Scientist: The target is a zinc ribbon domain-containing protein from Gammaproteobacteria: MGTAAWVCFECRTAVRRDTQYDGDVPCPNCGRLCAYLGYKIPVPPKRKSREWLRLRTQLSAEKAARELDAYLVRDREKTALRQEIARLIAKGPNPGRASTIRRLQRRLAWLES

The starting design is a 65-residue minibinder: HSSAEYDEVGQEIVDIVVKQAGKRANREVLKKVRKLLLRDLRANGLDDLAKAARKLMNREIAKYQ

Predicted starting complex, target first:
Amino acid sequence: MGTAAWVCFECRTAVRRDTQYDGDVPCPNCGRLCAYLGYKIPVPPKRKSREWLRLRTQLSAEKAARELDAYLVRDREKTALRQEIARLIAKGPNPGRASTIRRLQRRLAWLES
Amino acid sequence: HSSAEYDEVGQEIVDIVVKQAGKRANREVLKKVRKLLLRDLRANGLDDLAKAARKLMNREIAKYQ
Repeated sequence: MGTAAWVCFECRTAVRRDTQYDGDVPCPNCGRLCAYLGYKIPVPPKRKSREWLRLRTQLSAEKAARELDAYLVRDREKTALRQEIARLIAKGPNPGRASTIRRLQRRLAWLES
Repeated sequence: HSSAEYDEVGQEIVDIVVKQAGKRANREVLKKVRKLLLRDLRANGLDDLAKAARKLMNREIAKYQ
């Protein structure tokens, strides 16, 4: 059974939990919630403050990059939905197209929320 | 940490996010990632780093039309 590190950037310490654990991990020293690090990235020694700064900022950049990827996927879907809605509207009214248009508009609204 | 250290680390952050954007990079995409990055850095109490990252992202964005 493998374990993963959770780190407290304030205290520069790590706590290990089972890899399947899905709760929060409070820091035993300060009570702040630890950040998940995983099992692949080594925990820096406490005295290496520049390495801890780099670790924290690299995790922030990777999070922003993942959020960008999710945003771009969502943006492509929104663009495709807008184009299809416009195509169906241009064909003129009938009950089947109206039902489809409403469904696509609801999906688009969900993506925009 | 010194201003030079924040600039050094900030540039590493910018390099990561620009690389991730890849061929999709343009002003709109990089402004979105700037917003996401700054929000996370400020939420983590890294305001001085956020200032450096903002400056460096703005410089990178200026390279695109």

Where do they meet?

Colleague: All the complexes are modelled, so structures and outcomes alike are predictions, not measurements. Binder helices 1 and 2 lie along a helical stretch of the target. At one end, binder glutamates pair with target R50 and R54. In the middle, hydrophobic side chains cover the target's small T57, S60, A61 and A64. Beyond lie target L68, D69, Y71 and L72.

Scientist: What happens in the first trial, with binder mutations I13->K and L41->F?

Colleague: The pair is predicted to be severely damaging, so the start remains the reference. I13 in helix 1 rests on target T57, and L41 in helix 2 grazes target S60. The variant cannot be placed reliably, and neither mutation can be singled out.

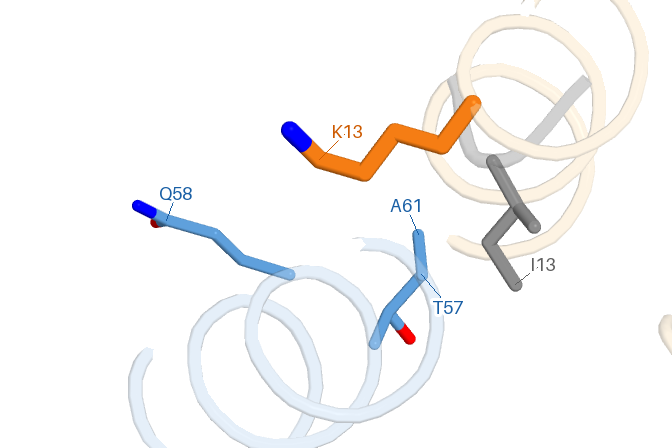
I13->K beside target T57, Q58 and A61, with the old side chain gray, the new one orange and target residues blue. Only one of the repeated predictions is pictured each time, with dashes for its possible hydrogen bonds; the text follows the consensus of the predictions, so the two can differ.

Scientist: And Q20->E with L49->P?

Colleague: Binding is predicted to be much weaker, with no dependable pose. In the reference, Q20 touches target A65 and L49 touches target T57. Glutamate might repel target D69, while proline could disrupt binder helix 3.

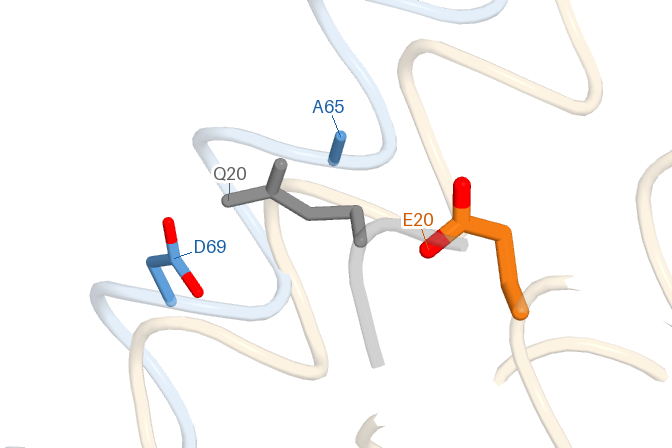
Q20->E, laid onto the reference pose, near target A65 and D69.

Scientist: What about I16->T and K32->R?

Colleague: That variant is predicted to bind more weakly. Position 16 still meets target A61, and position 32 target Y71. However, threonine offers less hydrophobic surface, and the arginine lies near the like charge of target R74. Either could contribute.

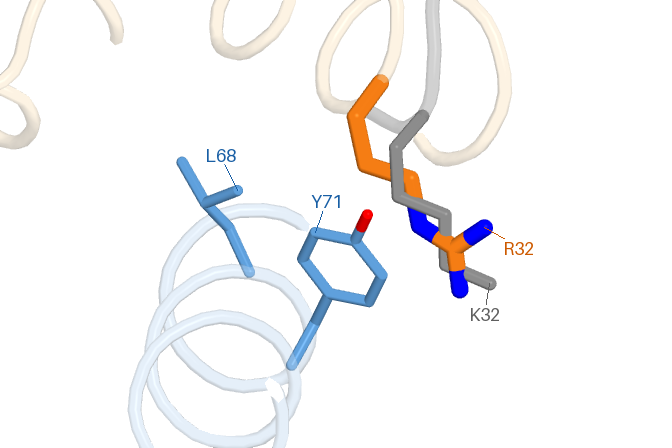
K32->R beside target L68 and Y71.

Scientist: How does L41->Q do alone?

Colleague: It is predicted to be damaging, and its placement is uncertain. Leucine's marginal contact with target S60 hardly explains that; perhaps it supports the binder's own core.

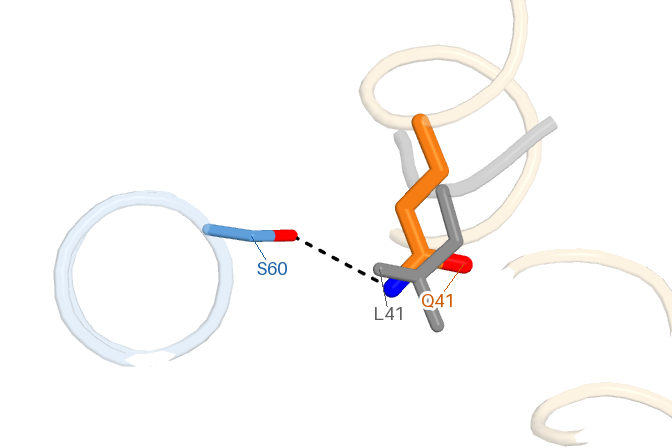
L41->Q near target S60.

Scientist: What do E5->W and V33->I do?

Colleague: They are predicted to be tolerated, leaving the reference unchanged. Tryptophan in helix 1 gives up a salt bridge to target R50 but lies against it and target L53. Isoleucine in helix 2 keeps target L68 and adds A64 and A65, without net benefit.

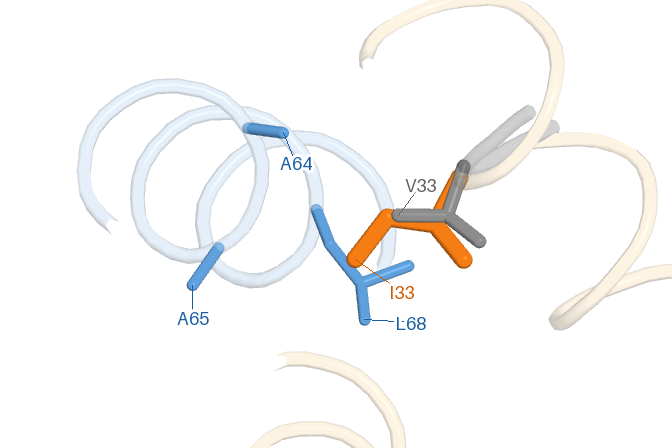
V33->I among target A64, A65 and L68.

Scientist: And E28->R with D40->Q, both in helix 2?

Colleague: This variant is predicted to bind much more tightly and becomes the reference. E28 only skims target Y71, whereas arginine hydrogen-bonds to it and forms a salt bridge with target D75. D40 has a hydrogen bond to target S60 and a salt bridge to target K63; the longer, neutral glutamine instead lies across target S60, K63 and A64 and hydrogen-bonds to E67. Removing negative charges near target acids plausibly helps, though the two contributions cannot be separated.

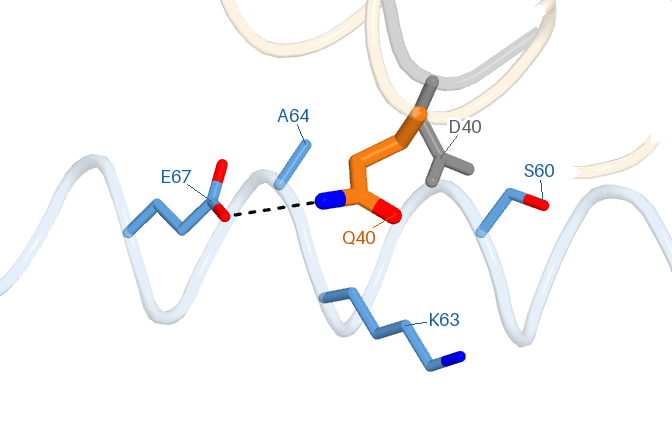
D40->Q with target S60, K63, A64 and E67.

Scientist: What about I13->H on that reference?

Colleague: It is predicted to be highly damaging. Isoleucine sits against target T57 and A61, while histidine yields no trustworthy pose. A rigid, polar ring probably fits this space poorly.

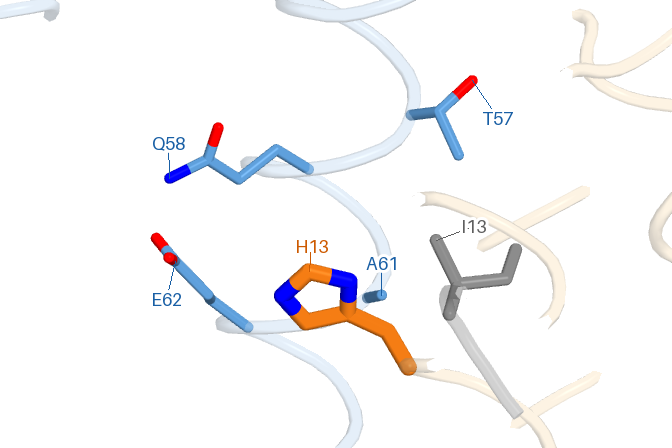
I13->H near target T57, Q58, A61 and E62.

Scientist: And L49->V in helix 3?

Colleague: Valine is predicted to be advantageous and is carried forward. Leucine presses on target T57, while valine only brushes target L53 and T57. The contacts don't explain the gain, though a shorter side chain might let neighbours settle closer.

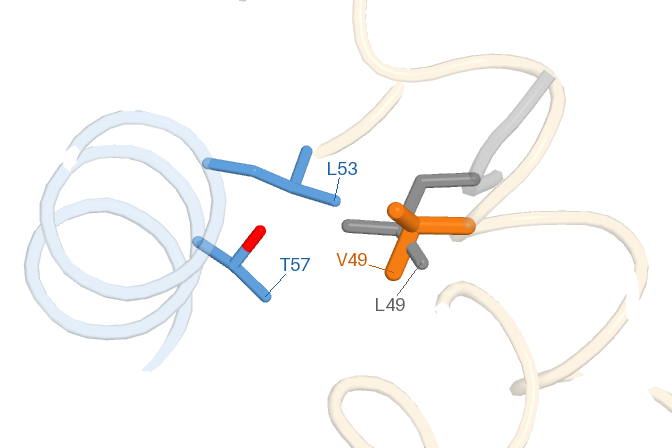
L49->V beside target L53 and T57.

Scientist: How do R24->D and V33->Y fare?

Colleague: Predicted binding is about the same, so neither is kept. In the binder's loop, aspartate loses contact with target L72 but replaces a like-charge encounter with target R76 by a salt bridge. Tyrosine reaches target A64 and A65 as well as L68, suggesting room for a ring.

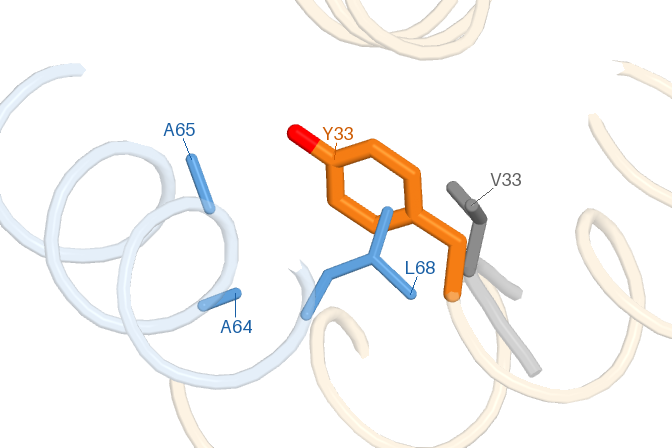
V33->Y among target A64, A65 and L68.

Scientist: What about I13->A with Q20->R?

Colleague: Together they are predicted to tighten binding, and both join the reference. Alanine largely withdraws from target T57 and A61. Arginine keeps glutamine's contacts with target A65 and L68 and adds a salt bridge to D69. Binder I16 also gains target A61 and E62, and binder V17 gains target A65. Helix 1 may seat better, but the credit belongs to the pair.

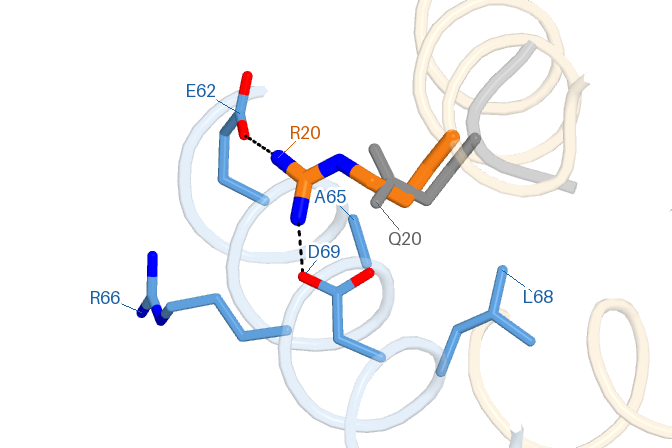
Q20->R with target E62, A65, R66, L68 and D69.

Scientist: And K32->W with Q40->Y?

Colleague: Weaker binding is predicted, so the reference stands. Tryptophan extends lysine's contact with target Y71 to E67 and L68, and tyrosine preserves glutamine's partners, including the hydrogen bond. Yet binder V17 loses target A61, and binder L36 shifts from target L68 to A64. The bulky rings may displace their neighbours.

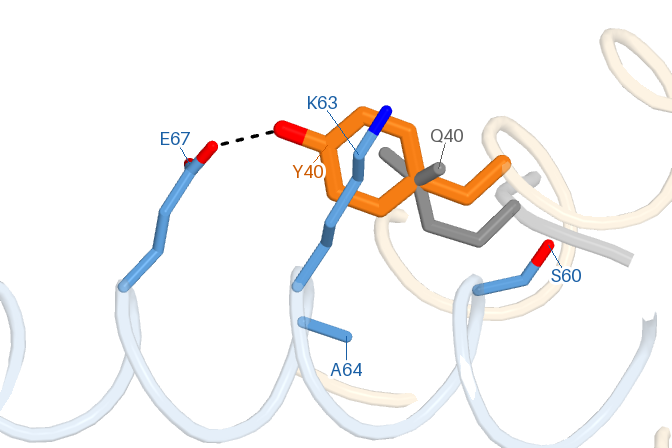
Q40->Y with target S60, K63, A64 and E67.

Scientist: What happens with V33->M and L37->R?

Colleague: The variant is predicted to bind far more weakly. Methionine adds target A64 and A65 to L68, as isoleucine and tyrosine do in tolerated variants. Suspicion therefore falls on arginine, which takes leucine's place against target A61 and A64, where nothing offsets its charge. The trial doesn't isolate it, however.

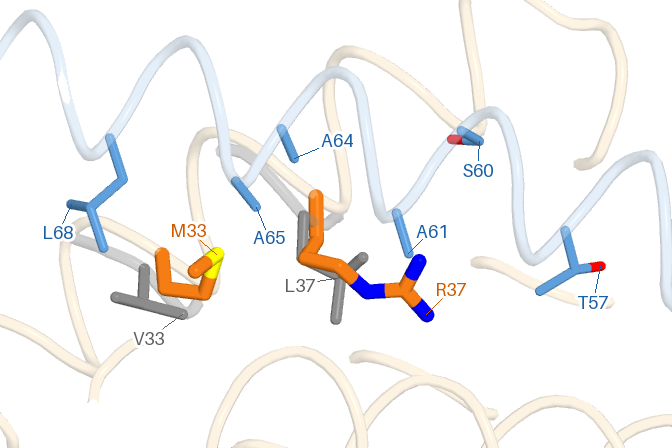
L37->R and V33->M along target T57, S60, A61, A64, A65 and L68.

Scientist: And R24->L alone?

Colleague: It is predicted to be tolerated, but isn't kept. Both side chains touch target L72, so the loop's positive charge appears dispensable.

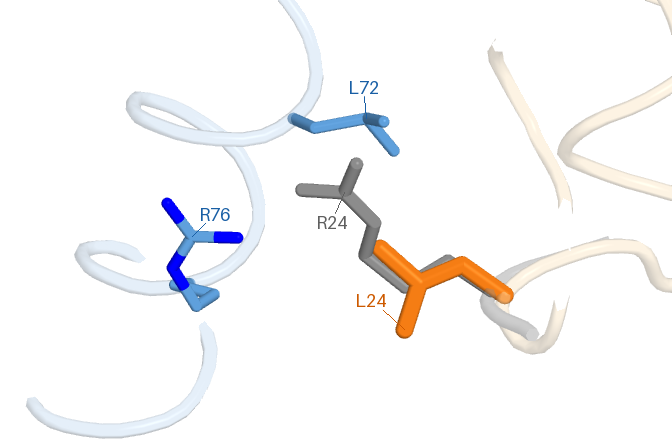
R24->L near target L72 and R76.

Scientist: How about V9->F and R28->K?

Colleague: Predicted binding holds level, and the reference stays. Phenylalanine adds target R50 to valine's partners, target L53, R54 and T57. Lysine loses the hydrogen bond to target Y71 but retains the salt bridge to D75, which may be the more useful interaction.

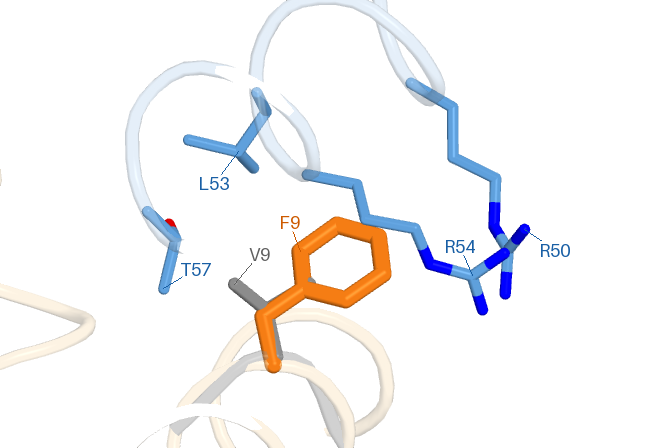
V9->F among target R50, L53, R54 and T57.

Scientist: What do R20->K and V33->A do?

Colleague: They are predicted to be tolerated, without replacing the reference. Lysine still lies against target A65, L68 and D69 but lacks the salt bridge, which argues against that bridge being essential. Alanine, like valine, reaches target L68.

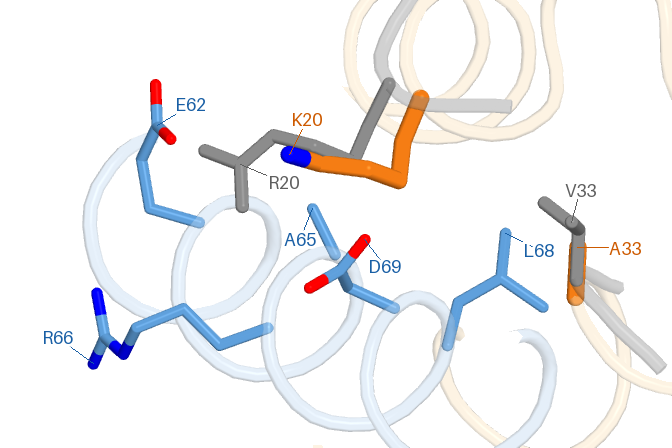
R20->K and V33->A with target E62, A65, R66, L68 and D69.

Scientist: And E5->N with V29->S?

Colleague: The pair is predicted to be neutral and isn't carried forward. Asparagine touches target R50 without glutamate's salt bridge. V29 leans on target L72, whereas serine only grazes target L68 and L72. Both positions seem forgiving, although a salt bridge gained between binder R24 and target D69 could mask a cost.

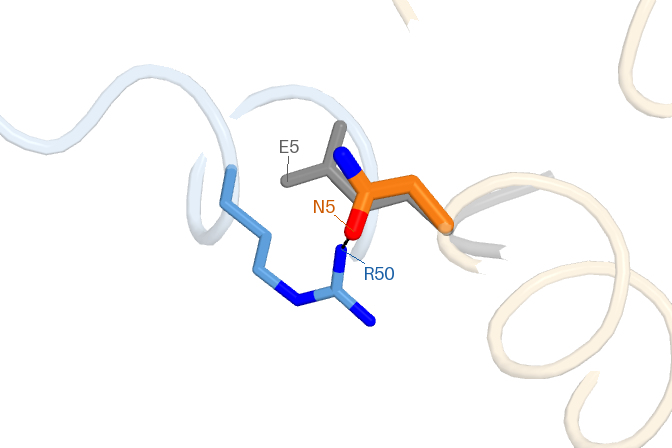
E5->N beside target R50.

Scientist: What about L36->F in helix 2?

Colleague: It is predicted to bind about as tightly as the reference, which stays. The ring keeps target E67 and L68 and adds A64 and Y71, while binder V17 loses target A61. Broader contact need not mean a better fit.

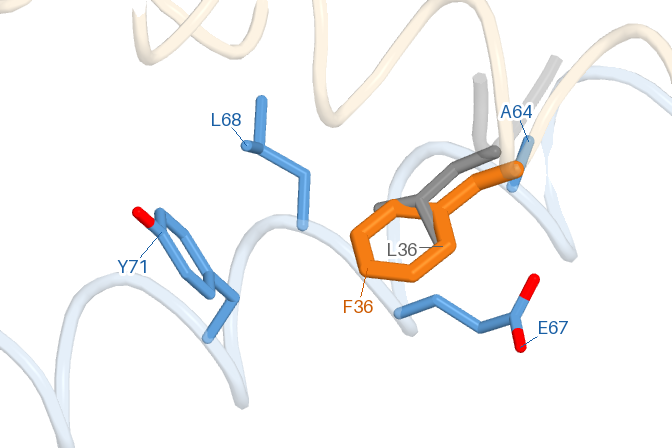
L36->F among target A64, E67, L68 and Y71.

Scientist: Which design is best overall?

Colleague: The one carrying I13->A, Q20->R, E28->R, D40->Q and L49->V, predicted to bind much more tightly than the start: HSSAEYDEVGQEAVDIVVKRAGKRANRRVLKKVRKLLLRQLRANGLDDVAKAARKLMNREIAKYQ

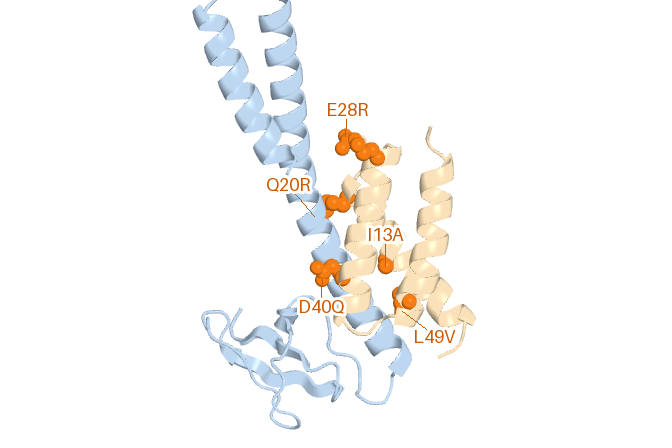
The final complex, with the target pale blue, the binder pale orange and side chains that differ from the start as orange spheres.

Scientist: So what does this target want from a binder?

Colleague: The predictions favor a hydrophobic centre, with binder I16, V17 and L37 covering target A61, A64 and A65. They favor alanine at binder position 13 together with a long, positive side chain at 20, plus leucine at 41 and valine at 49. On helix 2, they favor a positive residue at 28 facing target D75, together with glutamine at 40 facing target E67. Binder E8 and E12 pair with target R54, though no trial tests them.

Binder positions 5, 9, 24, 29, 33 and 36 accept substitutions with little predicted effect. Avoid histidine at 13 and glutamine at 41. On the less certain evidence of paired mutations, also avoid lysine at 13, an acid at 20, arginine at 37, proline at 49, and large aromatics at both 32 and 40.